# Side-chain replacements in a minibinder against a Bacillus PRD domain

The binder covered a largely helical surface of a PRD domain-containing protein from an unclassified Bacillus, where methionine, leucine, isoleucine and histidine side chains lay among charged and polar ones. All structures and outcomes described here were computed, and none was tested at the bench.

Target sequence: MNRDDLNERLRVLQFSNTITAEAAQITVKAYGHLTATLSREDILQGEMLFTHLPMALSRLASGENIENPPAQVLQEALNAGYADEARNEVSYIEEQWGRALPDAEKGYLMIHYSLVFQVNTGGETG

Starting binder, 85 residues: NKISKETSEEILELLEELAEEIKKSGKSPLQKAIFLPFIDYFKQQAKSGKLNPDVLREVLKEVKEVFKDDPAIQELADKIFEKLQ

Folding the sequences together gives this model.
């Protein structure tokens, strides 16, 4: 996923009224922070993360809740070797949003970021 | 883009099958946890008559890319694409 792919995806989500403008703006910033962290112009397998994130922020703005991720899957994500990097990206999102994310949403973002870091820093793509 | 009740019910059944094939796949638990909540989201939209075809198409494109070596998933995704035309 490059910057143009991101912008097109965000246009589709906004046009369909699936995400707010604020969620889109924060997602652009999160993308830029991640590309800087990885020193990449594009993010391998970033499409699901950058679809999930703006939808999650928009649901939270409307007061909608989600179920926690399966505990075993979250634990696997935390043990994959990228927990500190993923936590840094989640903390950046909280700073941009101006509030803490619920534990359920932090858990899903940790899963997404753990996979993205695995794919972009040393894992084989499937 | 109006989707009839009958088409939404057909898409719901295909999404249920797609979720089961994703669960059976050889992909990591992390990748399954990325896709399965989206599939559940679209199932709920189909049930409520609020299915958004544009967002579903975007997710299905990514399903096809990530699961490109899984013929059952490819076929199910293609059937859903056909219903969205």

At the outset, binder helix 2 ran from P29, near target E76, to Y41, on target M55. The loop residue N52 hydrogen-bonded to target S16 and T18, and helix 3 faced target R9, L13, E47 and M48. Each step was compared with the parent sequence, meaning the best design up to that point. All replacements were in the binder.

## Step 1: F38A + Y41F

F38A + Y41F caused a large predicted loss. In helix 2, F38 had lain against target M48, T51, H52 and M55, whereas alanine only grazed M48. Position 41 kept its contact with target M55 without the hydroxyl. Removing the ring at 38 was the likelier cause, although the replacements were not separated.

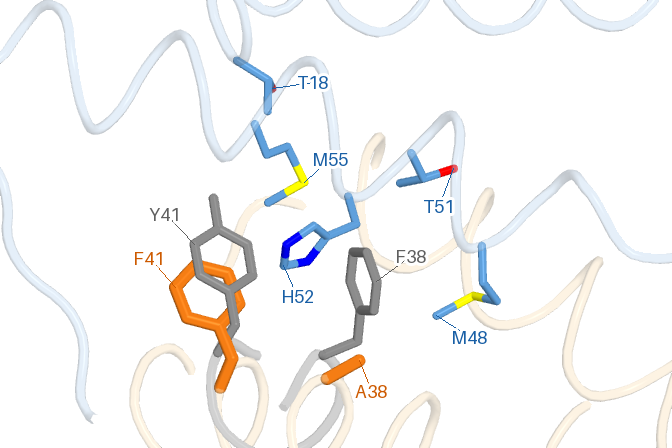
F38A + Y41F near target M48, T51, H52 and M55, with old side chains in gray, new ones in orange and target residues in blue. Throughout, dashed lines are the polar contacts of just the one model drawn; a bond that most other predictions lack is treated as absent in the text.

## Step 2: D54L + V55I

D54L + V55I gave a poorer predicted binder. In helix 3, leucine rested on target V12, which aspartate had hardly reached, and isoleucine retained valine's contacts with target L13 and T18. These contacts did not explain the loss.

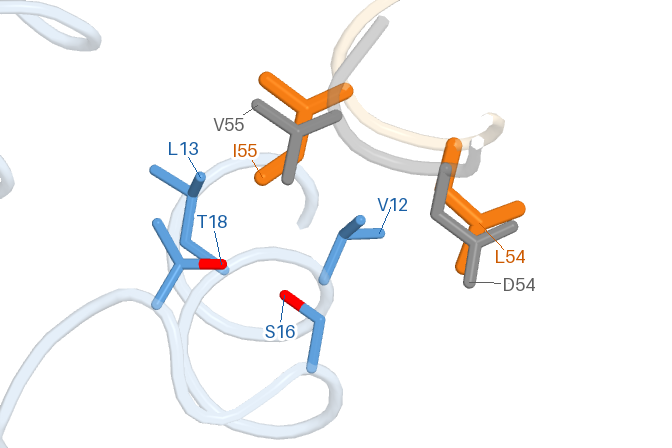
D54L + V55I beside target V12, L13, S16 and T18.

## Step 3: A33T

A33T came out ahead in the prediction and entered the parent sequence. Alanine in helix 2 had touched target I111 alone, while threonine also reached V73 and Y108. Its branched side chain probably filled this nonpolar patch more completely. Elsewhere, binder L30 gained target V73, P29 lost target E76, and N52 lost its hydrogen bond to target T18.

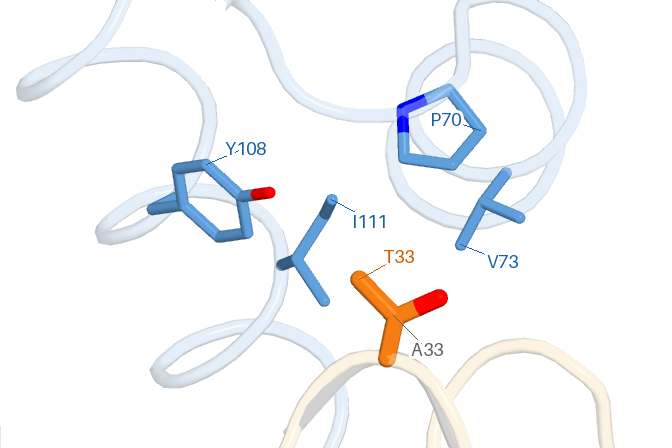
A33T among target P70, V73, Y108 and I111.

## Step 4: L30F + F38L

Predicted binding was much weaker with L30F + F38L. Phenylalanine at 30 met the same target residues as leucine: V73, E76 and A77. Leucine at 38 held target M48, T51 and M55 but lost H52, suggesting that a smaller hydrophobic group could not stand in for the flat ring. Binder Q31 also lost target L115, so L30F may have contributed.

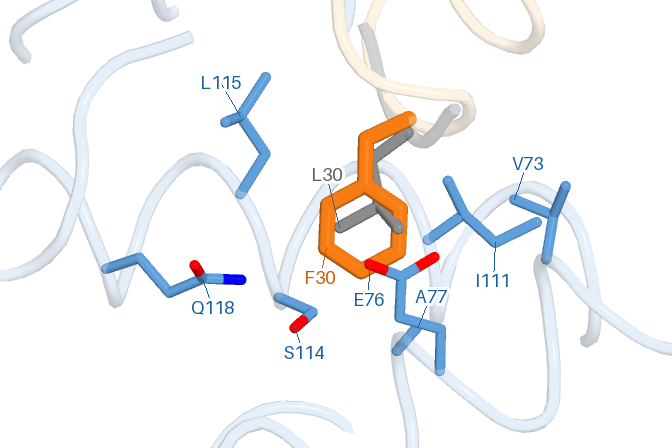
L30F with target V73, E76, A77 and L115.

## Step 5: N52Y

The predicted effect of N52Y was negative. The loop asparagine had by then only brushed target S16, whereas tyrosine lay against it and hydrogen-bonded to its backbone. Binder L30 traded target V73 for I111. The added hydrogen bond brought no net benefit, for reasons the contacts left unclear.

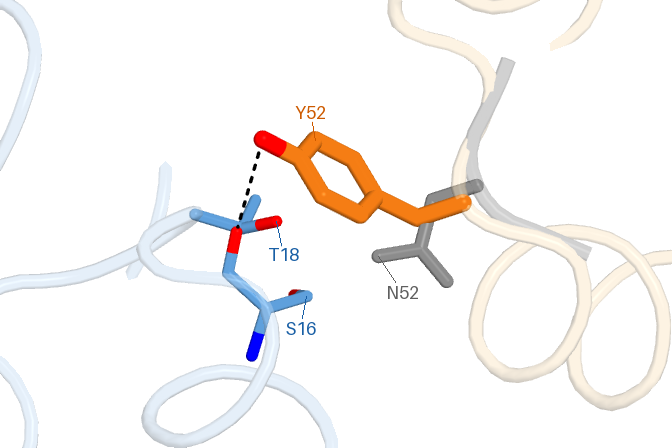
N52Y next to target S16 and T18.

## Step 6: N52E + E62K

N52E + E62K came out behind in the prediction. Glutamate at 52 pressed more closely on target S16. In helix 3, lysine turned a like-charge approach to target E47 into a salt bridge and stayed on M48. However, binder L30 moved from target E76 and A77 to I111 and L115, and Q31 lost L115. That rearrangement may have outweighed the favorable charge pairing.

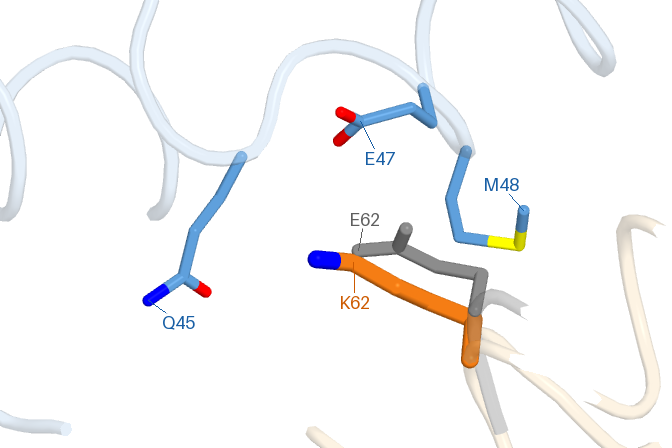
E62K with target Q45, E47 and M48.

## Step 7: T33S + V66T

T33S + V66T produced a predicted loss. Threonine at 33 had fitted against target V73, Y108 and I111, but serine only skimmed P70, V73 and Y108. In helix 3, position 66 gave up a faint contact with target Q45. Since serine keeps threonine's hydroxyl but lacks its methyl group, the result hinted that bulk mattered at 33, though V66T could have shared the cost.

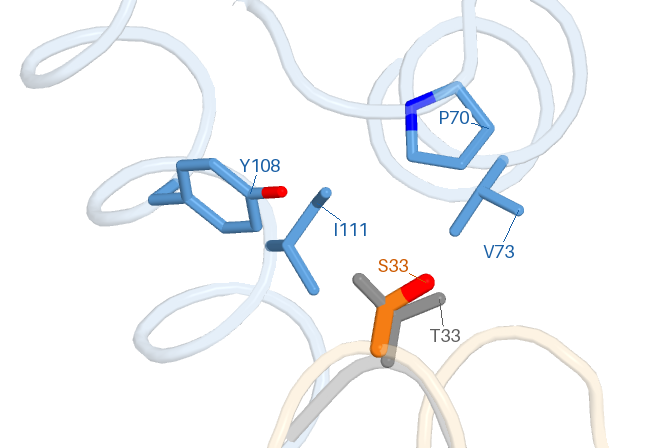
T33S near target P70, V73, Y108 and I111.

## Step 8: I34F + E62Q

I34F + E62Q yielded a far poorer predicted binder. In the parent sequence, I34 of helix 2 sat among target M48, H112 and L115, and E62 lay on target E47 and M48. The variant could not be placed reliably on the target, so its contacts were unknown. A ring may have been too large for the isoleucine's space, but E62Q was not ruled out.

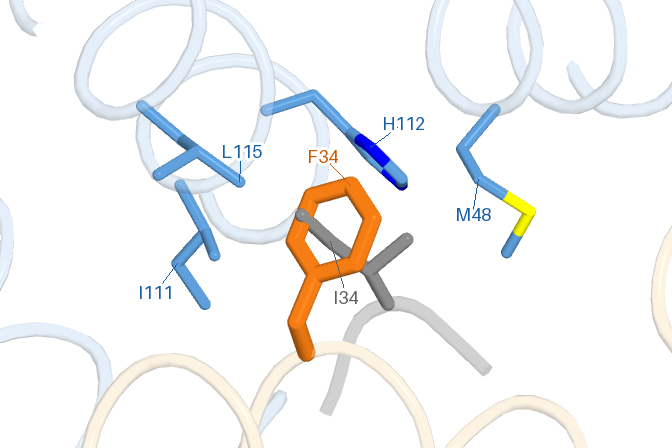
I34F with target M48, I111, H112 and L115.

## Step 9: V55Y + E62D

The predicted effect of V55Y + E62D was strongly negative. Valine had touched target L13, and tyrosine extended to T18, T51 and M55 as well, while binder F38 lost target M55. Aspartate at 62 added a salt bridge to target R9 and remained near E47. The tyrosine plausibly crowded F38 out of part of its site.

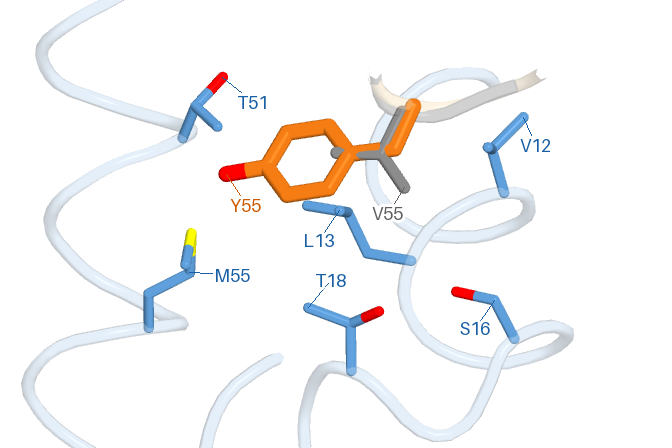
V55Y among target L13, T18, T51 and M55.

## Step 10: T33V

T33V left predicted binding essentially unchanged, and threonine was retained. Valine kept target V73 and I111 and exchanged Y108 for P70. Valine has nearly the shape of threonine but no hydroxyl, so the alanine, serine, threonine and valine variants together pointed to a preference for a small branched side chain, polar or not.

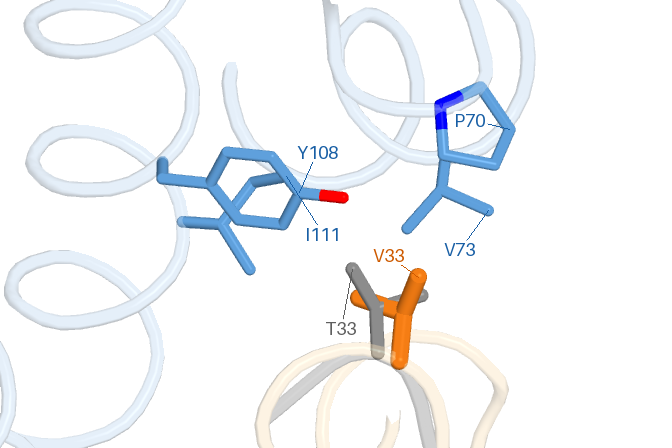
T33V among target P70, V73, Y108 and I111.

## Step 11: F38P + E62D

F38P + E62D fell far behind in the prediction. Proline kept only target M48 from the ring's former partners, and binder P37 lost target Y108. Aspartate again paired with target R9. Besides vacating the ring's site, proline lacks a backbone NH and may have distorted helix 2.

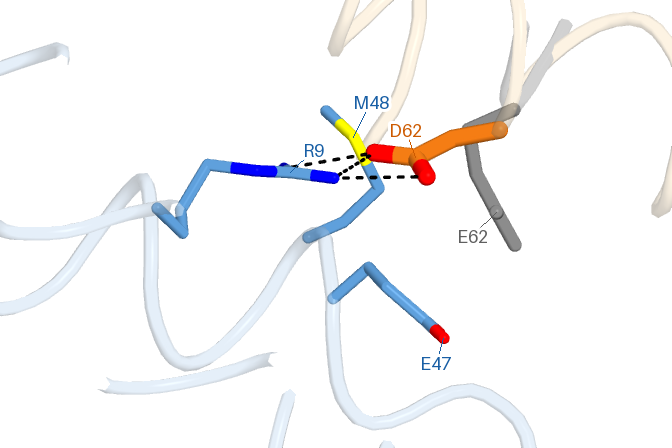
E62D beside target R9, E47 and M48.

## Step 12: G49N + E58F

G49N + E58F brought a predicted gain, and both replacements were carried forward. Loop position 49 made no lasting target contact in either form. In helix 3, E58 had formed a salt bridge with target R9, whereas phenylalanine lay across R9, V12 and L13. Binder D54 settled on target V12, V55 reached target M55, and N52 regained its hydrogen bond to target T18. Covering nonpolar surface was probably worth more than the salt bridge, although an indirect effect of G49N remained possible.

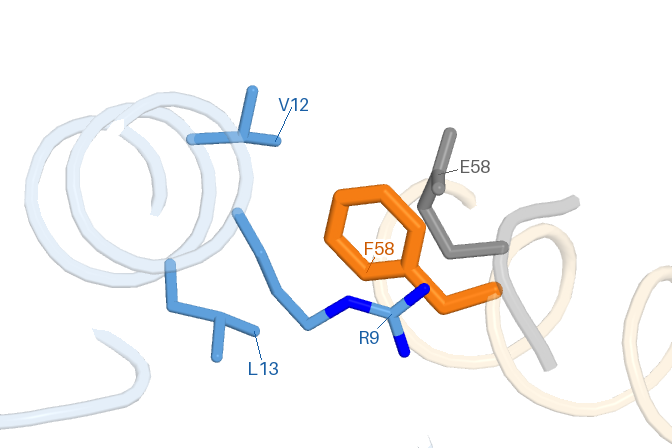
E58F against target R9, V12 and L13.

## Step 13: Q31I + P37F

Q31I + P37F made a better predicted binder, which became the parent sequence. Both positions lay in helix 2. Isoleucine stayed on target L115, offering a more hydrophobic partner than glutamine. Proline had touched only target Y108, while phenylalanine also reached H52, R59 and I66, although binder T33 lost target I111. The broader coverage, and perhaps a more regular helix without proline, could explain the gain, but neither replacement was tried alone.

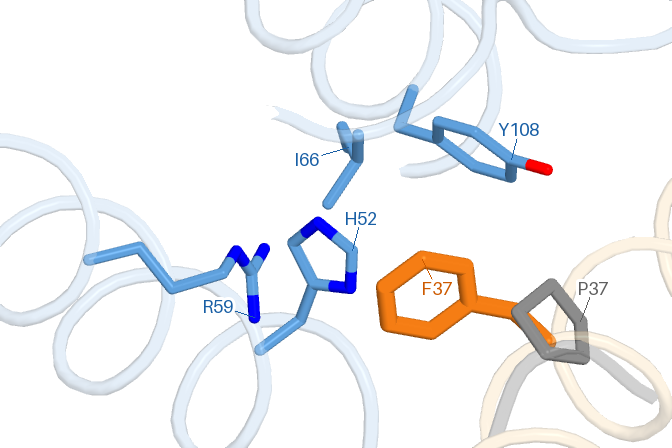
P37F among target H52, R59, I66 and Y108.

## Step 14: P29S + E62D

P29S + E62D made no appreciable difference to the prediction and was not kept. Near the start of helix 2, proline's packing on target V73 and E76 gave way to a serine hydrogen bond with E76. Aspartate at 62 bridged to target R9 and no longer brought its charge close to E47. Either arrangement appeared acceptable.

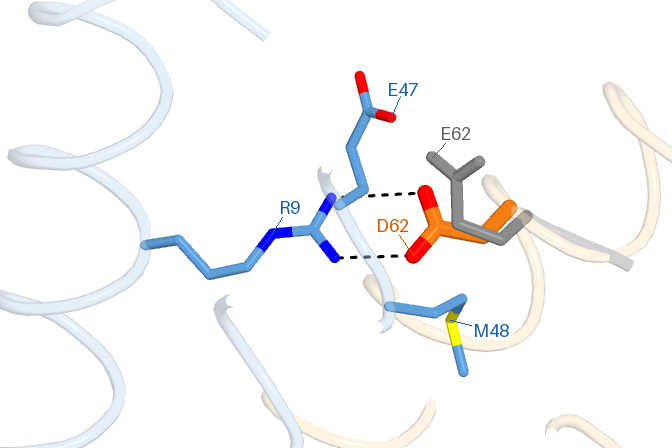
E62D with target R9, E47 and M48.

## Step 15: K5P

The predicted effect of K5P was neutral, and the parent sequence stood. Neither lysine nor proline at this helix 1 position made steady contact with the target, which was consistent with the outcome.

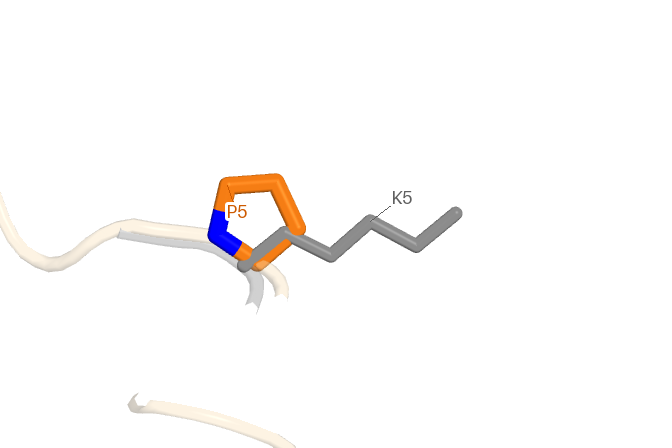
K5P, with no target residue close enough to be drawn.

## Step 16: L30I + V55L

L30I + V55L came out level with the parent sequence and was set aside. Isoleucine at 30 kept target E76 and A77 but lost I111 and L115. Leucine at 55 stayed on target M55 and swapped T18 for L13, which binder F58 relinquished. These conservative replacements seemed to redistribute the packing without improving it.

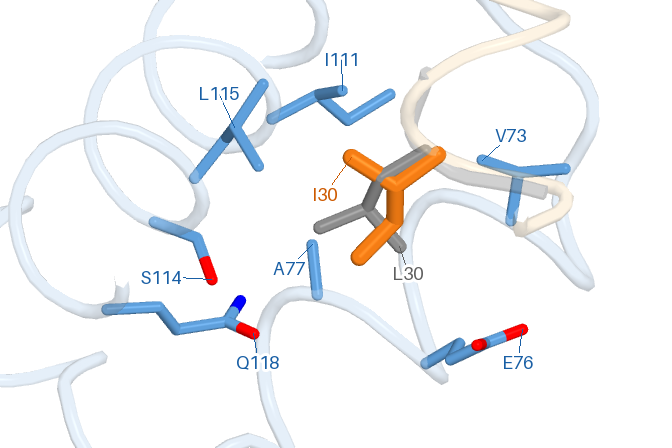
L30I near target E76, A77, I111 and L115.

## Step 17: D54E + E62D

With D54E + E62D, predicted binding was neither stronger nor weaker, and the parent sequence remained. The longer glutamate at 54 rested on target V12 as aspartate had, while the shorter acid at 62 again paired with target R9. Neither position appeared sensitive to the length of its acid.

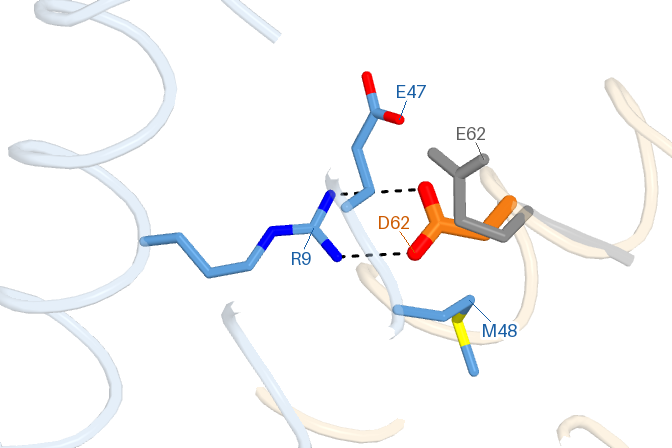
E62D alongside target R9, E47 and M48.

## Step 18: E62D

E62D alone gave no clear predicted gain or loss and was not adopted. Aspartate kept its packing on target E47 and M48, eased the like-charge approach and bridged to R9, while binder V55 lost target M55 and took over L13 from F58. This neutrality suggested that V55Y and F38P had driven the losses in steps 9 and 11, although those steps had an earlier parent sequence.

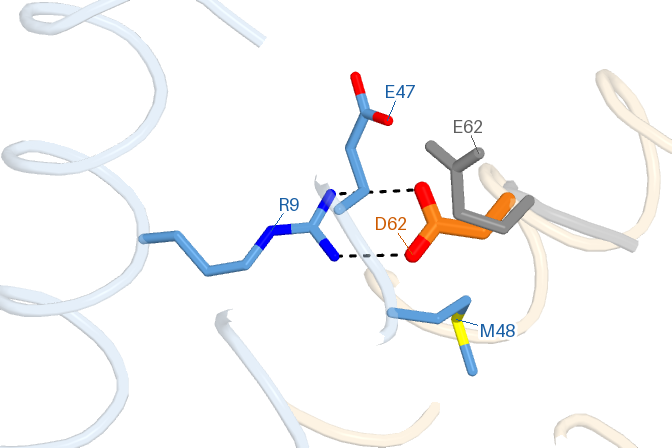
E62D facing target R9, E47 and M48.

## The resulting design

The best design arose in step 13 and carried Q31I + A33T + P37F + G49N + E58F. It was a far better predicted binder than the starting sequence, and its interface was modelled with confidence.

Final binder: NKISKETSEEILELLEELAEEIKKSGKSPLIKTIFLFFIDYFKQQAKSNKLNPDVLRFVLKEVKEVFKDDPAIQELADKIFEKLQ

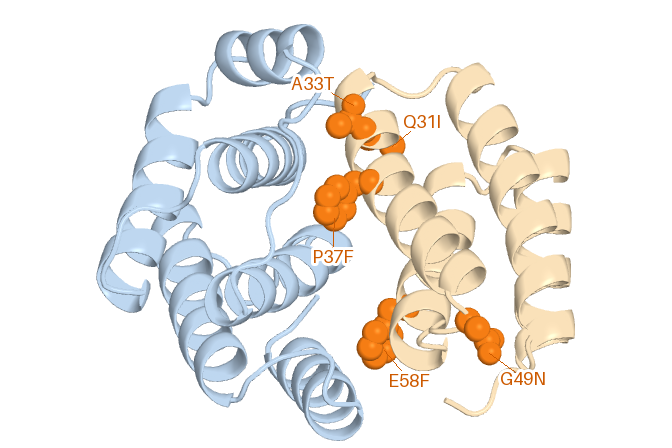
The whole final complex, with the target in pale blue, the binder in pale orange and side chains that differ from the start as orange spheres.

## What the target favored

The predictions favored a hydrophobic face on binder helix 2, centered on F38 against target M48, T51, H52 and M55, and I34 against target M48, I111, H112 and L115. Around these, they favored a small branched residue at 33 beside target V73 and aliphatic residues at 30 and 31 near target L115. Phenylalanine was favored at 37, toward target H52, R59, I66 and Y108, and at 58 in helix 3, over target R9, V12 and L13, though each arrived with a second replacement. Valine or leucine suited 55, asparagine fared best at 52, and either acid served at 54 and 62.

The predictions disfavored designs that gave up the ring at 38, placed aromatic residues at 30, 34, 52 or 55, or shrank position 33, with most of this evidence coming from paired replacements. New salt bridges and hydrogen bonds did not in themselves strengthen predicted binding. The gains came with closer coverage of the target's nonpolar surface by side chains that fitted the available space.